# Nanobody mutations at the interface with a Calditrichota STAS domain-containing protein

Target, a STAS domain-containing protein from Calditrichota bacterium: MEYRSEVKDGILHIHISGNIIFEETADFSRYLDSLLTEEFSAAVLNFSGVTGITSSAIGAVIDFHQKLTAKGRTMRIEGMSEKAYSVFKYFKLDQLFPIER

Starting nanobody (VHH), numbered sequentially along the chain: QVQLVESGGGLVQAGDSLRLSCAASGRTSDISEMAWFRQAPGKEREFVAAIFIKSDFTYYADSVRGRFTISKDNAKNTVNLRMNSLKSEDTAIYYCAAIPRGIFTRSYKEEDYDYWGQGTQVTVSS

A model of the two together, with the target as the first chain:
């Protein structure tokens, strides 16, 4: 897993690459949580480099969204594959935050 | 605008421990992440460990996981690398590196680092 994030103009851009399998979920959550100390009003998760995602990783994304919302911040996802998008939509997560393919 | 100075290198025996320090000076508010890299003779420079300055998030190369610990002392603007159970393959020049504010990586790539120290030699004899 590789992560790269940048805060620009009050927006946190998070670029995620690799396969987010069960063994990687704790690290993924720790990385996302580490960014909460930064100053931003919105987060954009770019999934264009994501080759696979498990239910545990989806849970980590939901948890991150809840933490952002608790501080009055927004979240959206971009670059999601058709396969990953179908899974998120099945769980109605597109009703919690915007998702772009 | 940022200067990084490594210290604590030296000659040790296999199995020994050693502690490296990296002191940051200048515009240290411009730093979001600091890391250690190393370069052995005849090899390319490789990632060792990194730490985020505000959140204490850490990550390690597989070759050092469980043996090396990166930590920070915010009062001294210093990042430390405690190296336990040293092996001959740990022999290298160890470099401190830093990433500008607003950028946070977990990628192991030296290309992401803008600021570099001059390095400190660690030699592990058998």
């Amino acid at each position: 897993m590789e992560y790269r994030s940048e805060v620009k103009d009050g927006i946190l851009h998070i670029h995620i690459s690799g396969n987010i399998i069960f063994e990687e979920t704790a690290d993924f959550s720790r990385y996302l949580d580490s960014l909460l100390t930064e100053e931003f009003s919105a987060a954009v998760l770019n999934f264009s480099g994501v080759t696979g995602i498990t239910s545990s990783a989806i849970g980590a994304v939901i948890d991150f969204h809840q933490k952002l919302t608790a501080k009055g911040r927004t979240m959206r996802i971009e670059g999601m594959s058709e396969k990953a998008y179908s899974v998120f939509k099945y769980f109605k997560l597109d009703q919690l935050f915007p998702i772009e393919r | 605008q940022v200067q990084l100075v490594e210290s604590g290198g030296g000659l040790v025996q296999a199995g020994d421990s050693l502690r490296l320090s990296c002191a940051a000076s200048g515009r240290t508010s411009d730093i979001s992440e600091m890391a250690w890299f190393r370069q052995a003779p005849g090899k390319e420079r490789e990632f060792v460990a990194a730490i985020f300055i505000k959140s204490d998030f850490t990550y390690y190369a597989d070759s050092v996981r469980g043996r090396f610990t990166i930590s920070k002392d915010n009062a001294k603007n210093t990042v430390n690398l405690r190296m336990n159970s040293l092996k001959s393959e740990d022999t290298a020049i160890y470099y401190c590196a830093a990433i500008p504010r607003g950028i946070f990586t977990r990628s192991y790539k030296e290309e992401d680092y803008d600021y570099w120290g001059q390095g400190t030699q660690v030699t592990v004899s058998s």

All structures and binding effects here are predictions, not measurements, and may be mistaken.

## CDR3 and CDR2 along the target's strand and helix

Trial 1. Variant I103W has a far lower predicted target affinity than the template, meaning the best design so far, here the starting nanobody. In CDR3, I103 rests against target E6, between binder residues whose backbones pair with the target's N-terminal strand. The variant cannot be placed reliably on the target, so its contacts are unknown. The bulky indole may be hard to accommodate without disturbing that pairing.

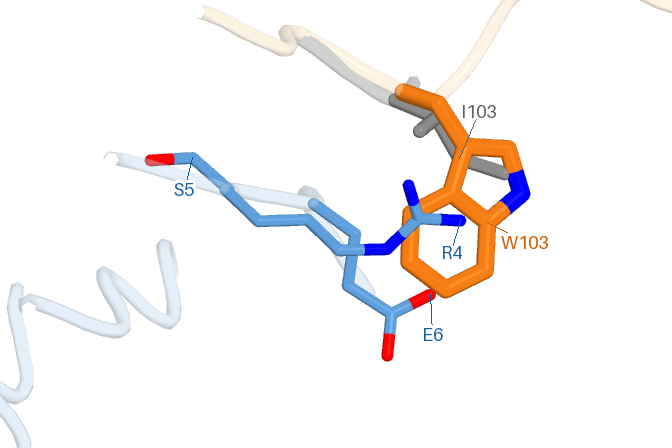
Binder mutation I103W beside target R4, S5 and E6, with the old side chain in gray, the new one in orange and target residues in blue. In every panel, a dashed line is a polar contact in that particular model; some don't hold up in repeat predictions, and the text doesn't count them.

Trial 2. For the K54Y+F57I+F104K variant, the predicted affinity declines sharply. In the template's CDR2, K54 touches target T37 and hydrogen-bonds to its backbone, while F57 lies against target helix residues R30, Y31 and S34. F104 of CDR3 packs against target L35 and E38, and its backbone hydrogen-bonds to the backbone of target S5 and to target Y31. No dependable complex is modelled for the variant. Placing a charged lysine beside a leucine is a plausible cost, but any of the three mutations could be responsible.

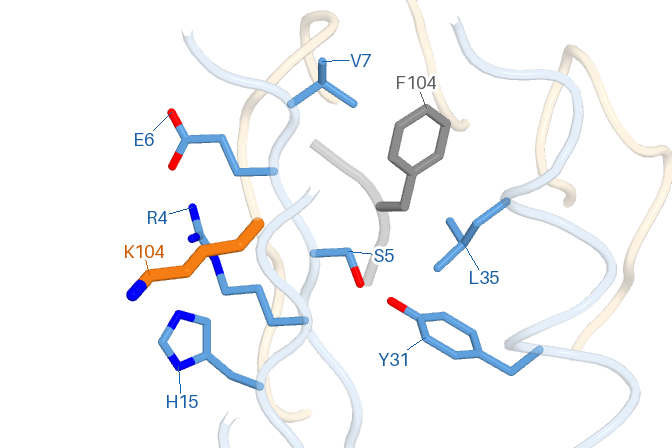
F104K near target S5, Y31 and L35, with the variant overlaid on the template's pose.

Trial 3. With F52W+S55D+F104L, the binder is predicted to bind the target much less readily. F52 of CDR2 normally sits against target Y31 and S34, and S55 also touches target S34. The mutations enlarge one aromatic ring, add a negative charge beside the helix and remove the ring at position 104. The resulting pose is uncertain, and these effects cannot be separated.

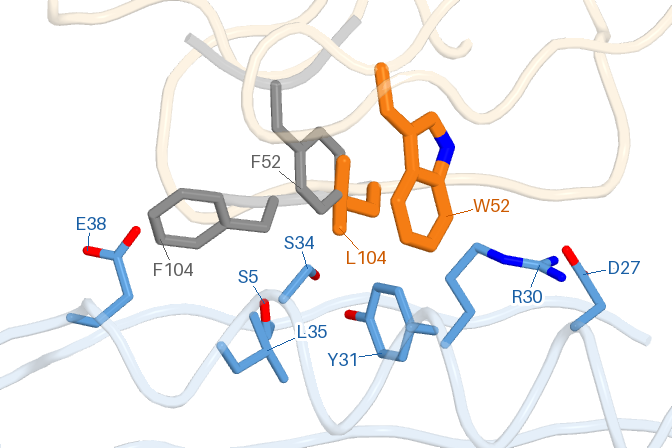
F104L and F52W with target residues including Y31, S34, L35 and E38.

Trial 4. Variant S107D shows a much lower computed affinity than the template. The small, neutral S107 of CDR3 lies against target E2. Aspartate would bring a carboxylate next to that glutamate, so charge repulsion is a reasonable explanation, although the variant gives no trustworthy pose in which to check it.

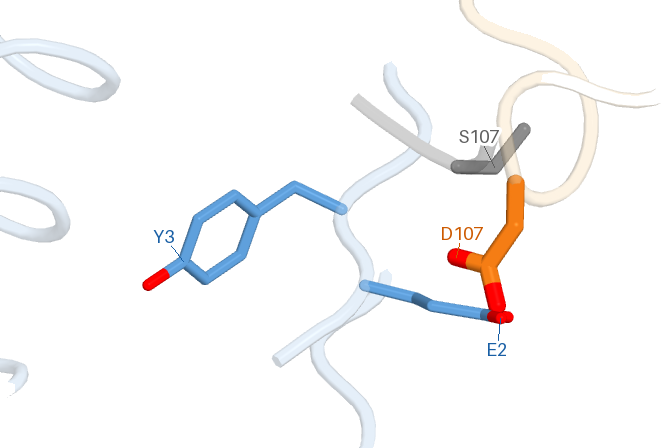
S107D near target E2 and Y3, with the variant overlaid on the template's pose.

Trial 5. For S55G+I103L+F104Y, the modelled affinity falls steeply, and no convincing binding mode emerges. Glycine removes the side chain that touches target S34, leucine shifts the branch point of the one against target E6, and tyrosine adds a hydroxyl to the ring beside target L35 and E38. Even conservative mutations can evidently be costly at this interface, though the trial does not show which matters.

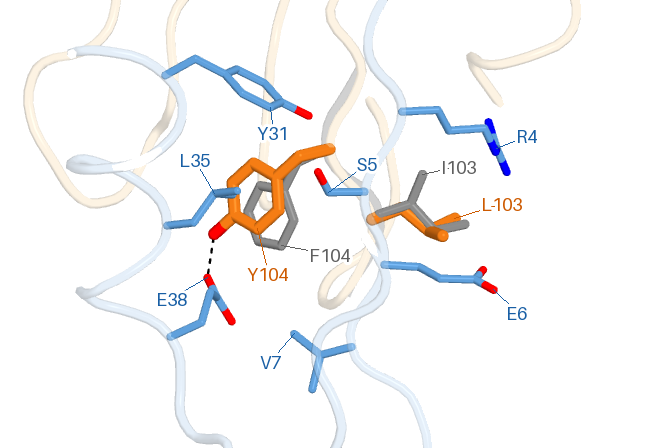
F104Y and I103L with target residues including E6, Y31, L35 and E38.

Trial 6. Carrying F52Y alone, the binder is expected to engage the target far less readily. The only addition to the ring that contacts target Y31 and S34 is a hydroxyl, yet the complex is no longer modelled with confidence. This suggests a snug site that lacks either room or a hydrogen-bonding partner for a polar tip. The starting nanobody remains the template.

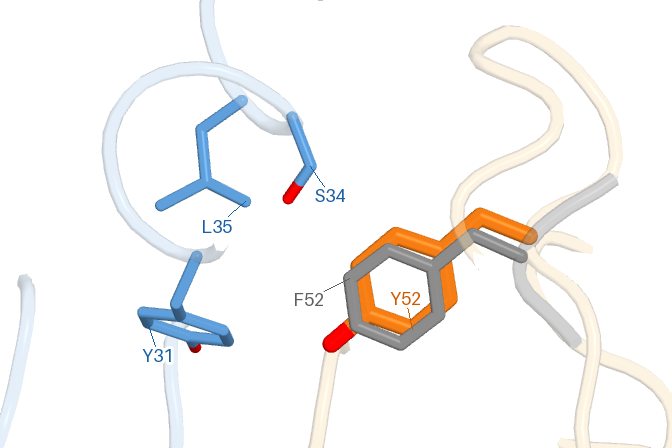
F52Y beside target Y31, S34 and L35.

## CDR3 side chains facing target R4 and E6

Trial 7. Variant D112E has a higher predicted affinity than the template. D112 of CDR3 only grazes target R4, whereas E112 forms a salt bridge with it. Glutamate keeps the negative charge and adds a methylene, which apparently brings the carboxylate within reach of the arginine. D112E becomes part of the template.

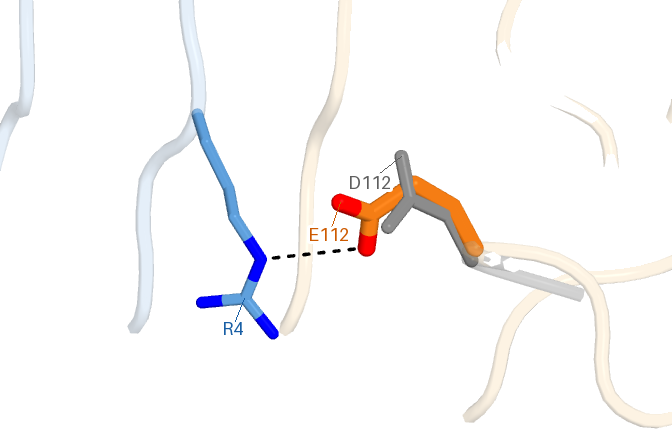
D112E and target R4.

Trial 8. For the I103V variant, the predicted affinity holds steady. Valine rests against target E6 as isoleucine does, and it retains the β-branching that suits an extended strand. The extra carbon of isoleucine therefore seems to contribute little, while the result with tryptophan points to a limit on bulk. The template keeps I103.

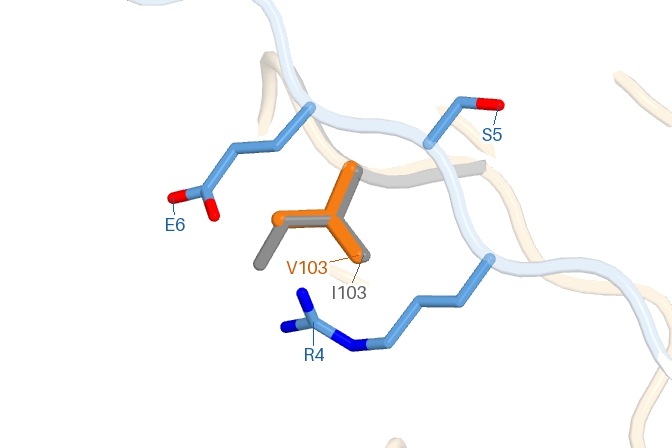
I103V beside target R4, S5 and E6.

## The helix face and the adjoining strand

Trial 9. With F57Y, the binder is predicted to bind the target more readily. Y57 preserves the contacts with target R30, Y31 and S34, and now also packs against target D27 and hydrogen-bonds to it. The backbone of binder T58 loses its hydrogen bond to target R30, but the exchange is favorable overall. The same substitution fares badly at position 52, and the likely difference is that here the hydroxyl finds an acceptor. The template now carries F57Y+D112E.

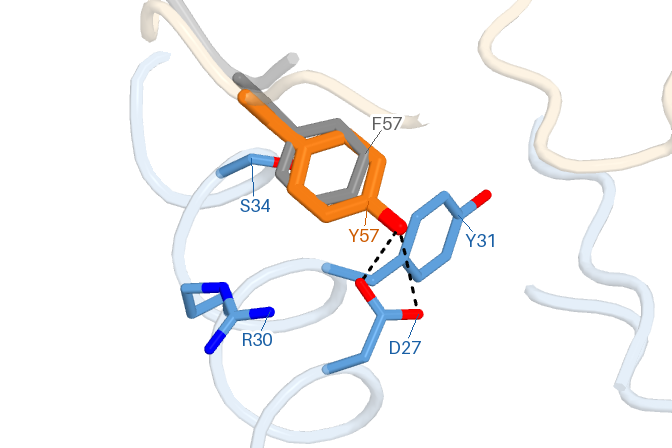
F57Y against target D27, R30, Y31 and S34.

Trial 10. Variant I103V, now made on the template containing Y57, is again similar in computed affinity. The contact with target E6 persists with either side chain, so the change at the helix has not altered the tolerance for valine on the strand. The mutation is not adopted.

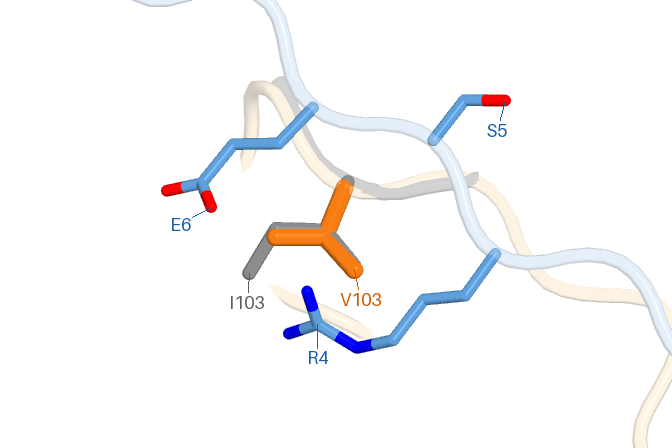
I103V shown with target R4, S5 and E6.

Trial 11. For the K54R variant, the modelled affinity is essentially unchanged. In the current template, K54 hydrogen-bonds to the backbone of target T37 and forms a salt bridge with target E38, just past the helix. R54 keeps the salt bridge but not the hydrogen bond. Either basic side chain appears to serve beside this glutamate, and K54 stays.

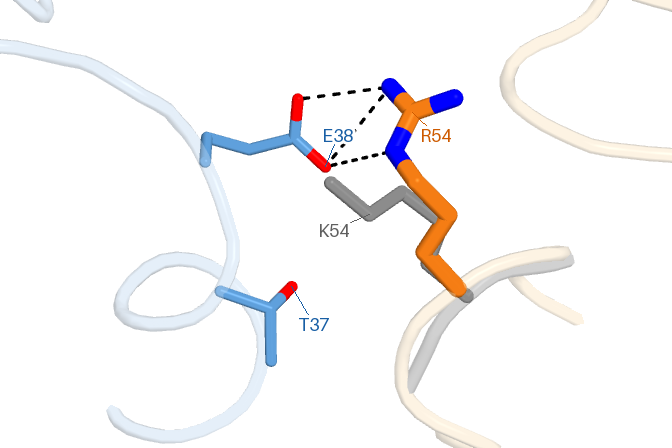
K54R near target T37 and E38.

Trial 12. With F52E, the binder is expected to bind far less readily, and it has no well-defined position on the target. A flexible, charged side chain replaces the phenyl ring against target Y31 and S34. Taken with F52Y, the result suggests that this patch needs a nonpolar partner of about phenylalanine's size. The template is unchanged.

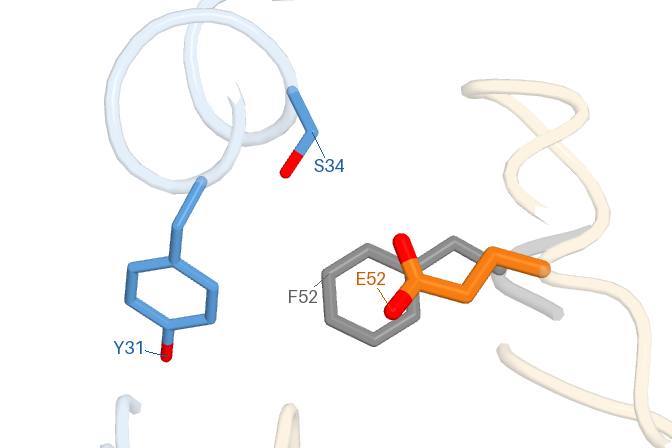
F52E beside target Y31 and S34.

## The strand-pairing segment of CDR3 and position 53 of CDR2

Trial 13. Variant R106N has a far lower predicted affinity than the template. R106 of CDR3 links the target's strand and helix. It pairs backbone to backbone with target Y3, hydrogen-bonds to the backbone of target M1, packs against target Y3, D27 and Y31, and forms a salt bridge with that aspartate. Asparagine is polar but short and neutral, and probably cannot span these partners. The model finds no reliable arrangement for the variant.

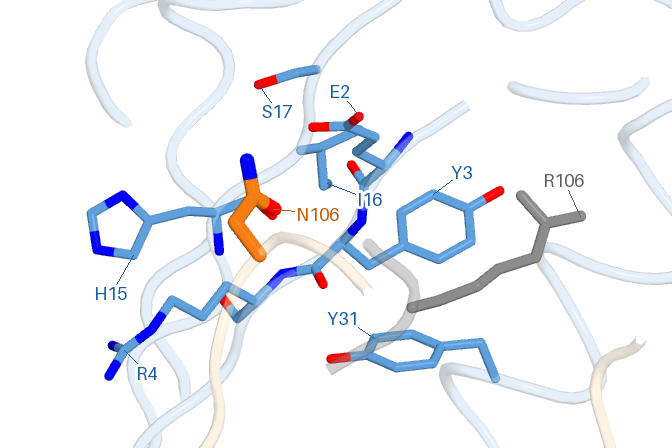
R106N near target E2, Y3, R4 and Y31, with the variant overlaid on the template's pose.

Trial 14. For the R106V variant, the computed affinity drops heavily, again leaving the pose unresolved. Valine favors strands and could in principle keep the backbone pairing with target Y3, but it offers neither a charge for target D27 nor the length to lie along the target's tyrosines. Strand propensity alone appears insufficient here.

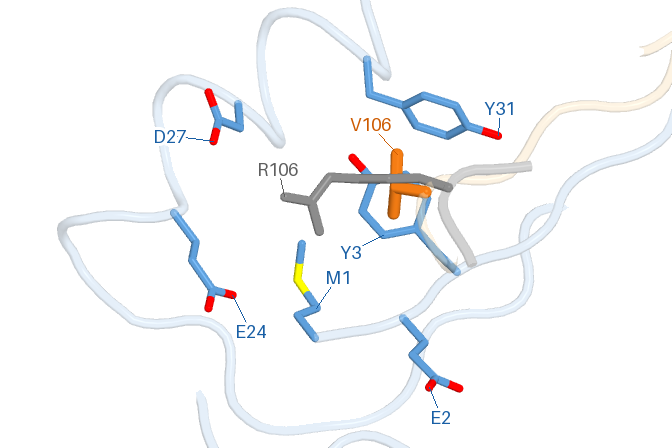
R106V with target residues including M1, Y3, D27 and Y31.

Trial 15. With G102F+I103V+F104Q, the binder is predicted to bind much less readily, and no credible complex is obtained. In the template, G102 hydrogen-bonds backbone to backbone with target V7. Phenylalanine adds a large side chain where there was none, while glutamine puts a polar amide in place of the ring against target L35. Because I103V is neutral alone, suspicion falls on G102F, F104Q or both.

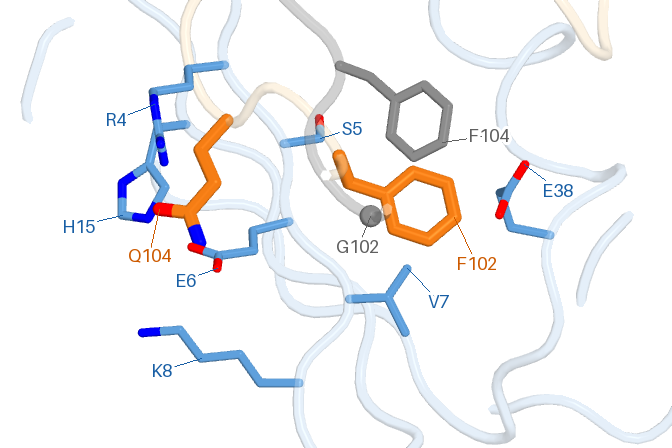
F104Q and G102F near target S5, E6, V7 and E38, with the variant overlaid on the template's pose.

Trial 16. Variant I53L is similar to the template in predicted affinity. Although position 53 lies between contact residues of CDR2, neither isoleucine nor leucine there touches the target consistently. The swap presumably leaves the loop's shape intact, and it is not carried forward.

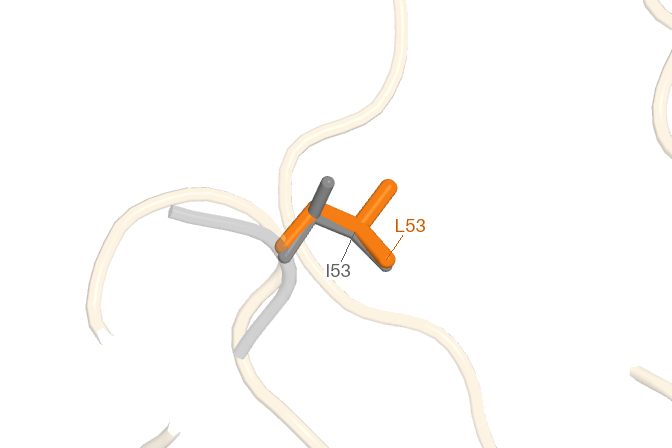
I53L, with no target residue close enough to be drawn.

Trial 17. For the R106Y variant, the expected affinity declines greatly, and the binding geometry is uncertain. Tyrosine offers a large surface for packing against target Y3 and Y31 but cannot form the salt bridge with target D27. Small polar, aliphatic and aromatic replacements all fare poorly, which suggests that the site depends on arginine's combination of reach and positive charge. The template retains R106.

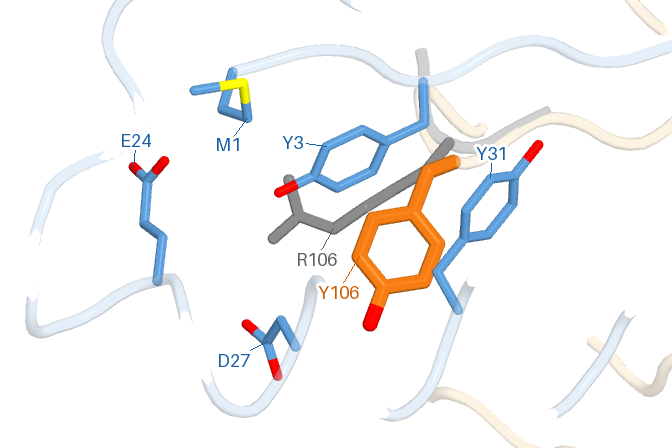
R106Y with target residues including M1, Y3, D27 and Y31.

Trial 18. With I103V+T105V+K109R, the binder is predicted to bind the target more readily. V103 maintains the contact with target E6. T105 only brushes target Y3, R4 and Y31, whereas V105, with a methyl in place of the hydroxyl, packs against target R4, perhaps along its aliphatic portion. R109 forms a salt bridge with target E2, as K109 does in the template. The earlier neutrality of I103V points toward T105V or K109R, but neither is tested alone, so the gain belongs to the combination. All three mutations are kept.

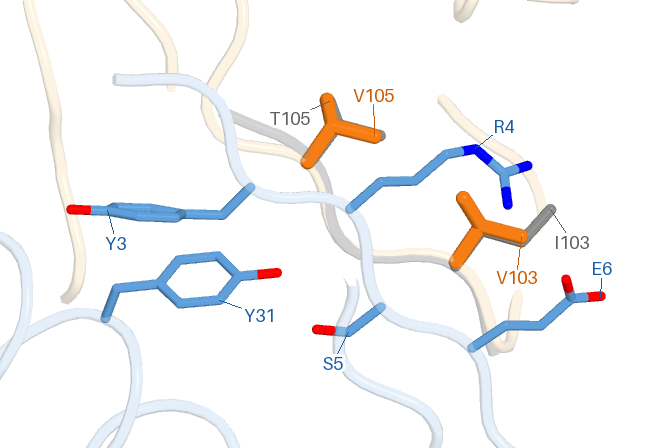
I103V and T105V beside target Y3, R4, S5, E6 and Y31.

## The complex and the target's preferences

The best design overall carries F57Y+I103V+T105V+K109R+D112E. Its interface is modelled with confidence, and its predicted binding is far better than that of the starting nanobody.

Its sequence: QVQLVESGGGLVQAGDSLRLSCAASGRTSDISEMAWFRQAPGKEREFVAAIFIKSDYTYYADSVRGRFTISKDNAKNTVNLRMNSLKSEDTAIYYCAAIPRGVFVRSYREEEYDYWGQGTQVTVSS

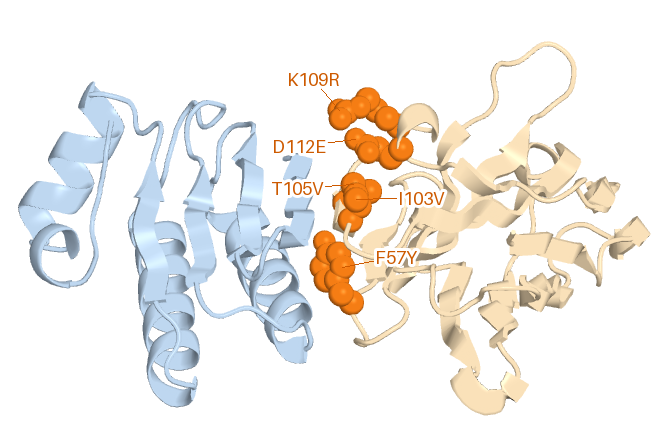
The whole final complex, with the target in pale blue, the binder in pale orange and side chains that differ from the start as orange spheres.

The predictions favor a CDR3 that runs along the target's N-terminal strand, with binder G102, F104 and R106 pairing through their backbones with target V7, S5 and Y3. Position 106 calls for arginine, which also reaches target D27. F104, against target L35 and E38, and G102 are best retained, although both are changed only alongside other mutations. Compact β-branched side chains fit between these anchors, with isoleucine or valine at 103 and valine at 105. Around them, the favored charges complement the target's: glutamate at 112 for target R4, and lysine or arginine at 109 and 54 for target E2 and E38, respectively.

On the helix, the predictions favor aromatic CDR2 residues over target Y31 and S34, with phenylalanine at 52 and, at 57, a tyrosine whose hydroxyl can meet target D27. They argue against a polar or charged group at 52, tryptophan at 103, an acidic residue at 107 next to target E2, and trading R106 for a neutral side chain.